A histidine on one of the target's helices sits where both helices of this binder meet the surface, with an arginine reaching it from one and a threonine and an isoleucine from the other. The target is a bacterial polymerase nucleotidyl transferase domain-containing protein, possibly just one domain of it, and the binder is a 72-residue minibinder.

Target sequence: MIPLTSKVTKTLLSYFFLHDNDSLYANEMTRKFDIDKRNLVKKLKELEQETLFKTEKKGNGIYYSVNKKHPLFQEYRKIVLKTYGIENQLREILQRITGIDEAYIIGSYVKDKMDVHSDIDVLVIGDVSIVELHKKISDLQKNISREINVINMDKKEMEKKKKEKDSFVKQVFRDKKIRII

Starting binder: MTLDEEFLLRRYRKTLAWYQRVYAAGKSGSEKELARHAQTMAILARVFIERRRERKARERRERSGGSARRRR

In silico complex, binder last:
Amino acid sequence: MIPLTSKVTKTLLSYFFLHDNDSLYANEMTRKFDIDKRNLVKKLKELEQETLFKTEKKGNGIYYSVNKKHPLFQEYRKIVLKTYGIENQLREILQRITGIDEAYIIGSYVKDKMDVHSDIDVLVIGDVSIVELHKKISDLQKNISREINVINMDKKEMEKKKKEKDSFVKQVFRDKKIRII
Amino acid sequence: MTLDEEFLLRRYRKTLAWYQRVYAAGKSGSEKELARHAQTMAILARVFIERRRERKARERRERSGGSARRRR
Repeated sequence: MIPLTSKVTKTLLSYFFLHDNDSLYANEMTRKFDIDKRNLVKKLKELEQETLFKTEKKGNGIYYSVNKKHPLFQEYRKIVLKTYGIENQLREILQRITGIDEAYIIGSYVKDKMDVHSDIDVLVIGDVSIVELHKKISDLQKNISREINVINMDKKEMEKKKKEKDSFVKQVFRDKKIRII
Repeated sequence: MTLDEEFLLRRYRKTLAWYQRVYAAGKSGSEKELARHAQTMAILARVFIERRRERKARERRERSGGSARRRR
């Protein structure tokens, strides 16, 4: 079974399960993730042997991507994204911010309707430092190579928008969402 | 320009659009929301400038042969 304690393996799975239509050369991955090539190639071989990754020859190079036909693809993706992927990464950075009452992932990520251009929408309810929030989110955005949009309001603002029947707030209350704080 | 820099500019533009919509609506109790959007824009611009400076510095080191200009 795949060792979940390997930093390289966690990095690869976190990226490719979030970007499941992407394929990269090994040399691209060494630069993108700042990983030693020998260790990277070893982990890529392990993932291919477990049939979790697949390869495609294009020109003189070999591209790696996730194997969506793996019988347990959806189960692995769900585990990765919740345990050390984006859902946990968001939780970890937001837990360090004083003043957050609740935080959620909303939008296309929750509806499993993300495409290559989709961003990750995060709702943060609380009276928080705007500087700290946006700096931490921007650092995570850089690391995951996916835009993260943050919507912040405090509890009073949320209640006011409920009374005003604000269309965004109405949609948030009706739609499925993933709680992260 | 990197993908991260593009994302920062897009978030800036989205924040500006929200600011303009809230301002145009002109309703009571929106001052805190307007201030938050303004502050968010300032932070995003600052992060963008910092990331751009870091990238330009990296590119200069690579052009001047920061690691061996002639080794092959």

That histidine is the target's H134. Each mutant below changes the binder and is compared with the parent, meaning the best design so far. All structures and effects on binding come from computation, and none has been measured in an experiment.

The binder's K32, on helix 2, forms salt bridges with D127 and D154 in the target's loops. How's binding affected by K32→D?

Result: Very negatively, in the prediction. The mutant has no reliable bound arrangement from which to read new contacts. The likely problem is charge, since a carboxylate now faces the aspartates that the lysine attracted. The starting design remains the parent.

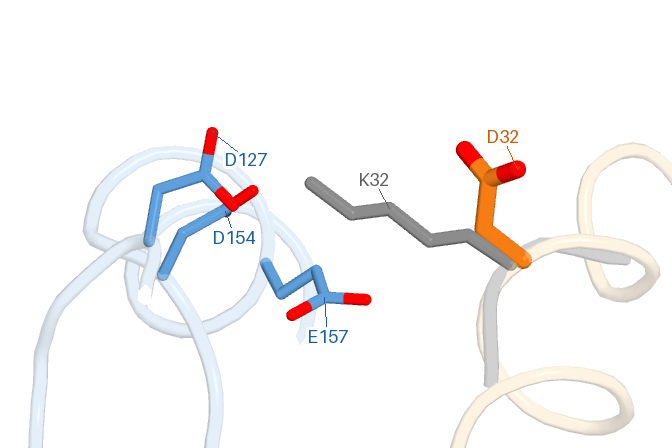
K32→D laid onto the parent's pose, with the old side chain in gray, the new one in orange, and target residues D127, D154 and E157 in blue. Each close-up shows one of several predicted models, with close polar atoms joined by dashes; the text goes by what most predictions agree on, which may be fewer bonds.

Farther along helix 2, R51 pairs with the target's D139 and rests against its K142, despite their shared positive charge. Briefly: R51→W and binding?

Result: Predicted binding is badly impaired, and the complex cannot be modelled with confidence. Tryptophan removes the repulsion from K142 but gives up the salt bridge and adds a rigid ring, apparently a poor trade. R51 stays.

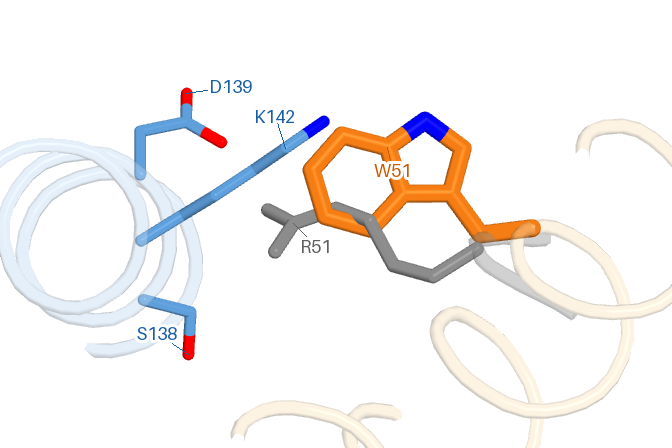
R51→W overlaid on the parent's pose, beside target residues S138, D139 and K142.

On helix 1, R11 hydrogen bonds to the target's H134, S138 and Q141 and to the backbone of I148, while lying against E147. If R11→M were the only difference from the parent, would binding remain the same?

Result: No, it is predicted to fall sharply, and no dependable binding mode emerges. Methionine is long and flexible, but its side chain donates no hydrogen bonds. It probably cannot tie the target's helix and strand together as arginine does, and it is not kept.

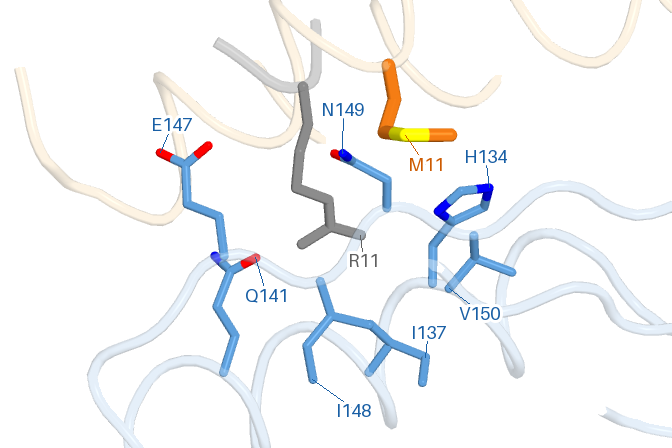
R11→M among target residues including H134, Q141, E147 and I148.

The binder's V47, on helix 2, only grazes the target's K135 and S138. What is the expected binding outcome of V47→A?

Result: Probably much diminished binding, with the binder's placement left uncertain. Such light contacts do not explain so large a loss, though they show that a residue can matter while touching very little. The parent keeps its valine.

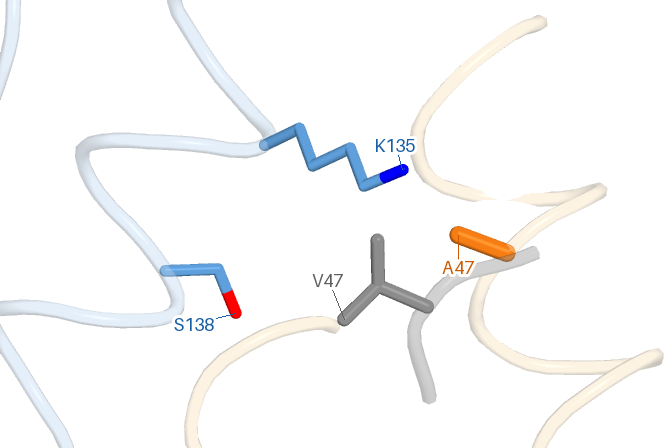
V47→A next to target residues K135 and S138.

Back at binder position 32, the lysine still bridges the target's D127 and D154. How's binding affected by K32→Y?

Result: The computed effect is strongly negative, and the mutant finds no convincing fit. Tyrosine is neutral, so a loss here does not require charge reversal. Its hydroxyl seems a poor substitute for a positive charge between aspartates, and K32 stays.

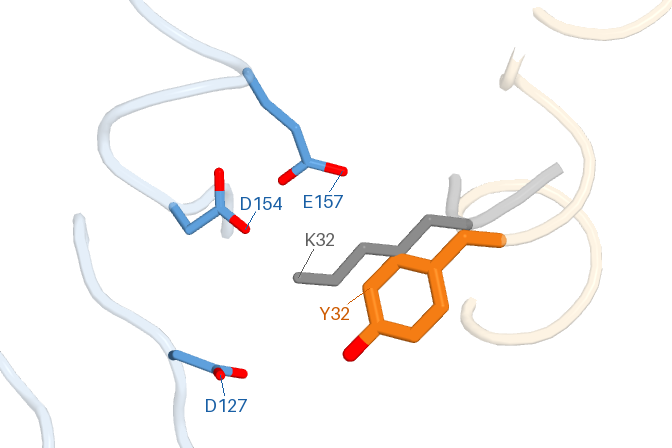
K32→Y superimposed on the parent's pose, with target residues D127, D154 and E157.

S64 lies toward the binder's far end and has no lasting contact with the target. Briefly: S64→R and binding?

Result: Essentially no predicted effect. The arginine finds no stable partner either, presumably because it is too far from the interface for its charge to count. The mutation is not carried forward.

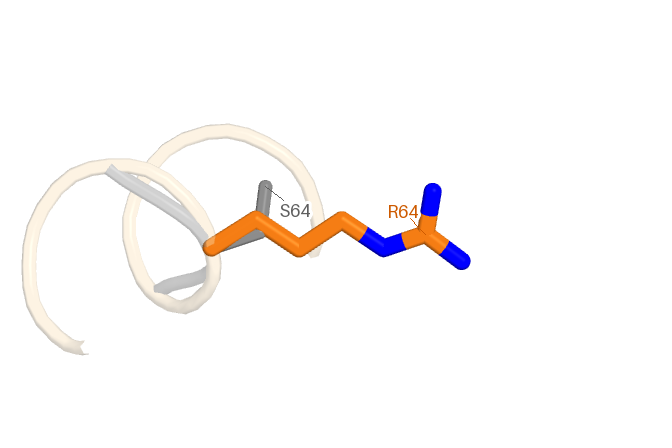
S64→R, with no target residue near enough to be drawn.

F7, on binder helix 1, lays its ring against the target's Q141 and the loop residues S145, R146 and E147. If F7→N were the only difference from the parent, would binding remain the same?

Result: No, modelled binding would decrease steeply, leaving no trustworthy picture of the complex. Asparagine is smaller and polar, and likely cannot cover the surface that the flat ring does. Even polar target residues offer carbon atoms to pack against. F7 is retained.

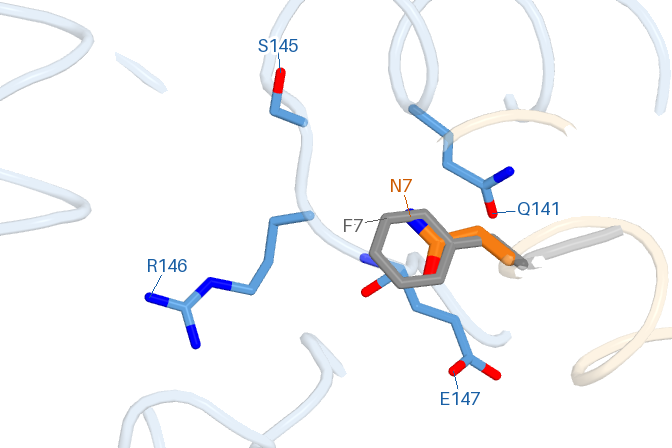
F7→N placed on the parent's pose, facing target residues Q141, S145, R146 and E147.

The binder's R11 still links the target's H134, S138 and Q141 with the I148 backbone. What is the expected binding outcome of R11→H?

Result: Probably far weaker binding, without a well-defined bound position. Histidine can form hydrogen bonds, but it is shorter and usually neutral. Taken with methionine, this suggests that the site needs reach and hydrogen bond donors in the same side chain. The arginine stays.

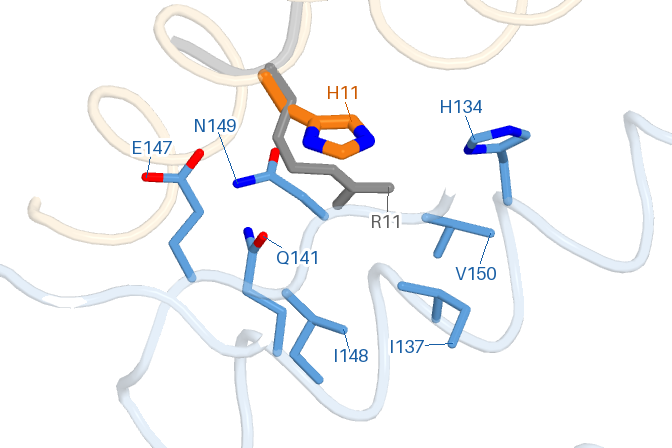
R11→H laid onto the parent's pose, near target residues including H134, Q141, E147 and I148.

The binder's K32 holds its charged tip close to the target's D127 and D154. How's binding affected by K32→H?

Result: Negatively, and by a wide predicted margin, with no credible docking. Aspartate, tyrosine and histidine differ widely, but all lack a dependable positive charge on a long, flexible arm. That is the simplest reading of their losses, and the parent is unchanged.

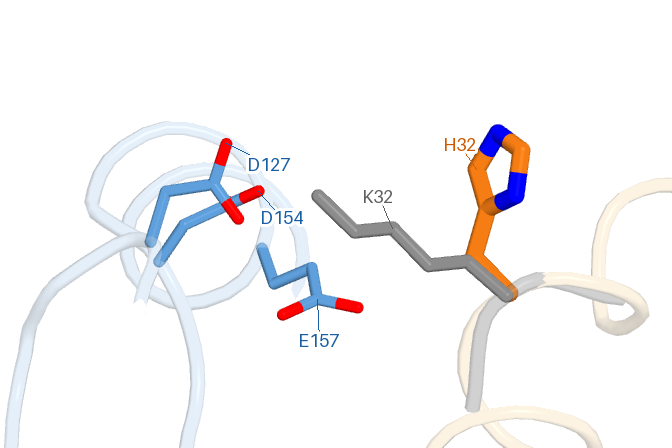
K32→H overlaid on the parent's pose, alongside target residues D127, D154 and E157.

I43, in the middle of binder helix 2, nestles against the target's V131 and H134. Briefly: I43→V and binding?

Result: It improves predicted binding, and this mutant becomes the parent. Valine touches the same residues with one carbon fewer, and the binder's R51 gains a hydrogen bond to the backbone of the target's S138. The smaller branched side chain may let the helices settle together more comfortably, although the contacts do not establish that.

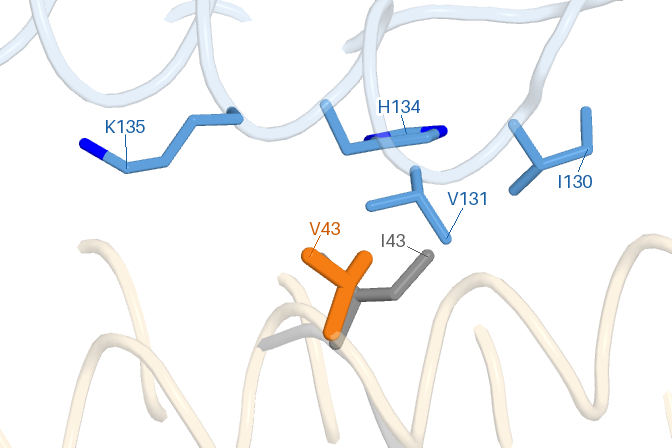
I43→V against target residues I130, V131, H134 and K135.

One helical turn away, the binder's Q39 leans on the target's I130. If Q39→I were the only difference from the new parent, would binding remain the same?

Result: No, a large decrease is predicted, and the bound geometry becomes unreliable. Pairing isoleucines sounds reasonable, but isoleucine branches close to the backbone and may not fit where the slimmer, more flexible glutamine does. The parent keeps Q39.

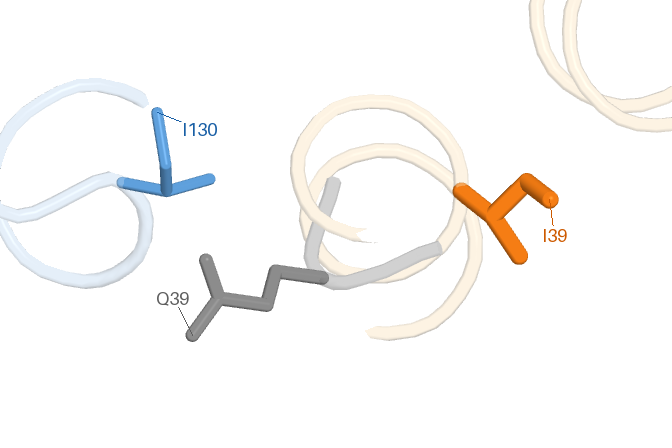
Q39→I superimposed on the parent's pose, next to target residue I130.

S28, in the loop between the binder's helices, hydrogen bonds through its backbone to the target's K160. What is the expected binding outcome of S28→P?

Result: Probably unchanged binding. Proline preserves the bond to K160, which makes sense for a contact that needs no side chain. The binder's R51 loses its bond to the target's S138 backbone at no evident cost. Serine stays in the parent.

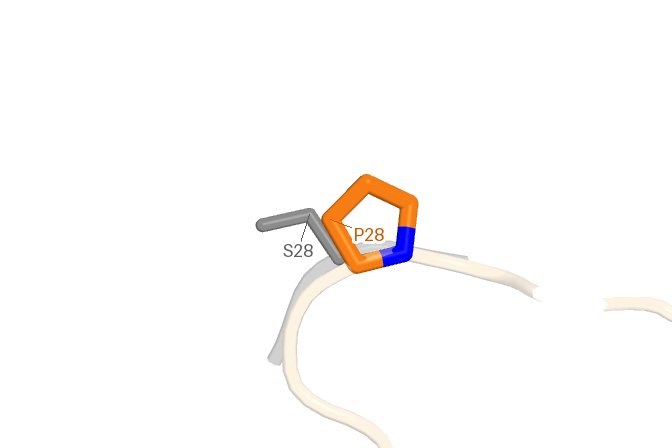
S28→P in close-up, with no target residue near enough to be drawn.

Near the start of helix 1, the binder's D4 hydrogen bonds to the target's Q141 and sits against its K142. How's binding affected by D4→Q?

Result: It suffers heavily in the prediction, and the binder no longer has a clear place on the target. Glutamine's extra length may spoil the hydrogen bond geometry, and it also lacks a negative charge to complement K142. This mutant cannot separate those explanations. D4 is kept.

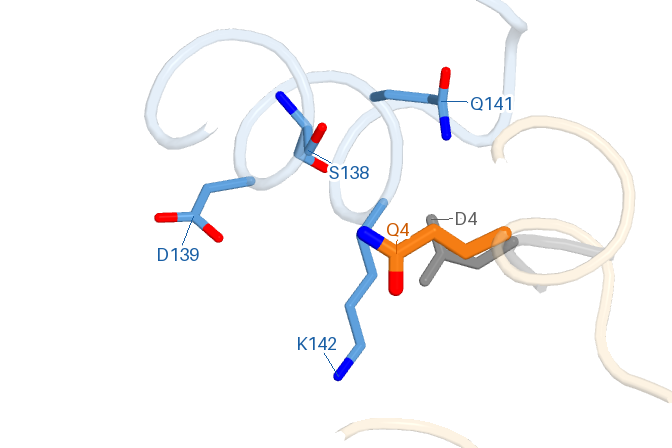
D4→Q placed on the parent's pose, with target residues S138, D139, Q141 and K142.

The binder's F7 still covers the target's Q141 and the loop from S145 to E147. Briefly: F7→W and binding?

Result: It severely impairs computed binding, and any new contacts are too uncertain to interpret. Being aromatic is evidently not enough. With both the smaller asparagine and the larger tryptophan faring poorly, this patch seems to favor phenylalanine's size and shape, and F7 remains.

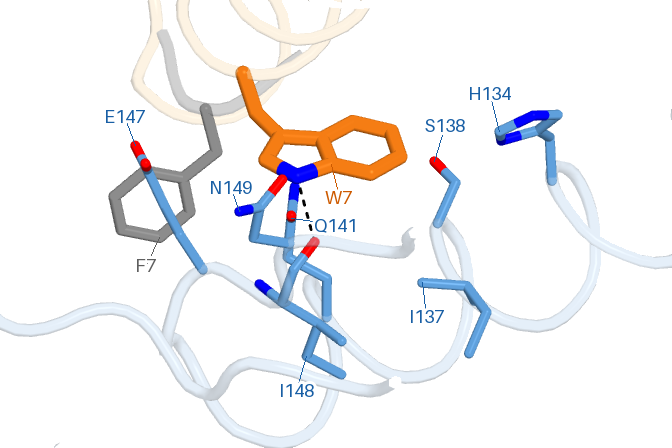
F7→W among target residues including H134, I137, Q141 and E147.

R46, on binder helix 2, has no consistent partner on the target. If R46→E were the only difference from the parent, would binding remain the same?

Result: No, it is predicted to increase, and the mutation is kept. E46 forms a salt bridge with the target's K135, so reversing the charge likely turns an unfavorable neighbor into a partner. The binder's R51 loses its bond to the target's S138 backbone here too, further suggesting that this bond is dispensable.

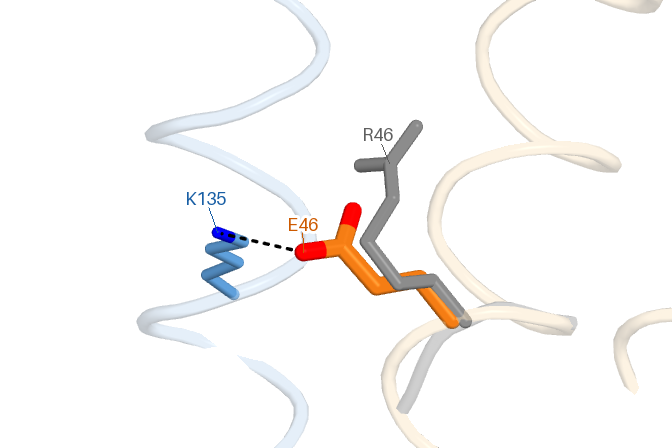
R46→E beside target residue K135.

The best design overall is I43→V + R46→E. Its modelled interface is confident, and its predicted binding is far better than that of the start.

Final binder: MTLDEEFLLRRYRKTLAWYQRVYAAGKSGSEKELARHAQTMAVLAEVFIERRRERKARERRERSGGSARRRR

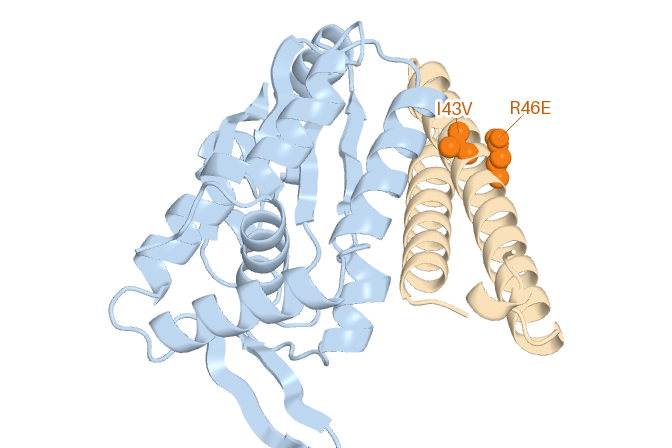
The whole final complex, with the target in pale blue, the binder in pale orange, and the side chains changed by I43→V + R46→E as orange spheres.

So what does this target want from a binder? On helix 1, the predictions favor a short acidic side chain at position 4, phenylalanine at 7, and arginine at 11 to reach the hydrogen bonding groups around the target's H134. On helix 2, they favor lysine at 32 for the target's D127 and D154, glutamate at 46 for its K135, and arginine at 51 for its D139. Between these charges, they prefer flexible glutamine at 39 and compact valines at 43 and 47. The binder's R10, K14, E33 and R36 add salt bridges, and its T40 hydrogen bonds to the target's H134, though no mutant tests their importance.

The predictions argue against removing the matched charges, trimming position 47 to alanine, putting isoleucine at 39, or assuming that a bigger ring packs better at 7. Positions 28 and 64 tolerate the changes tried. Elsewhere, the favored side chain is one that matches both the local charge and the space available.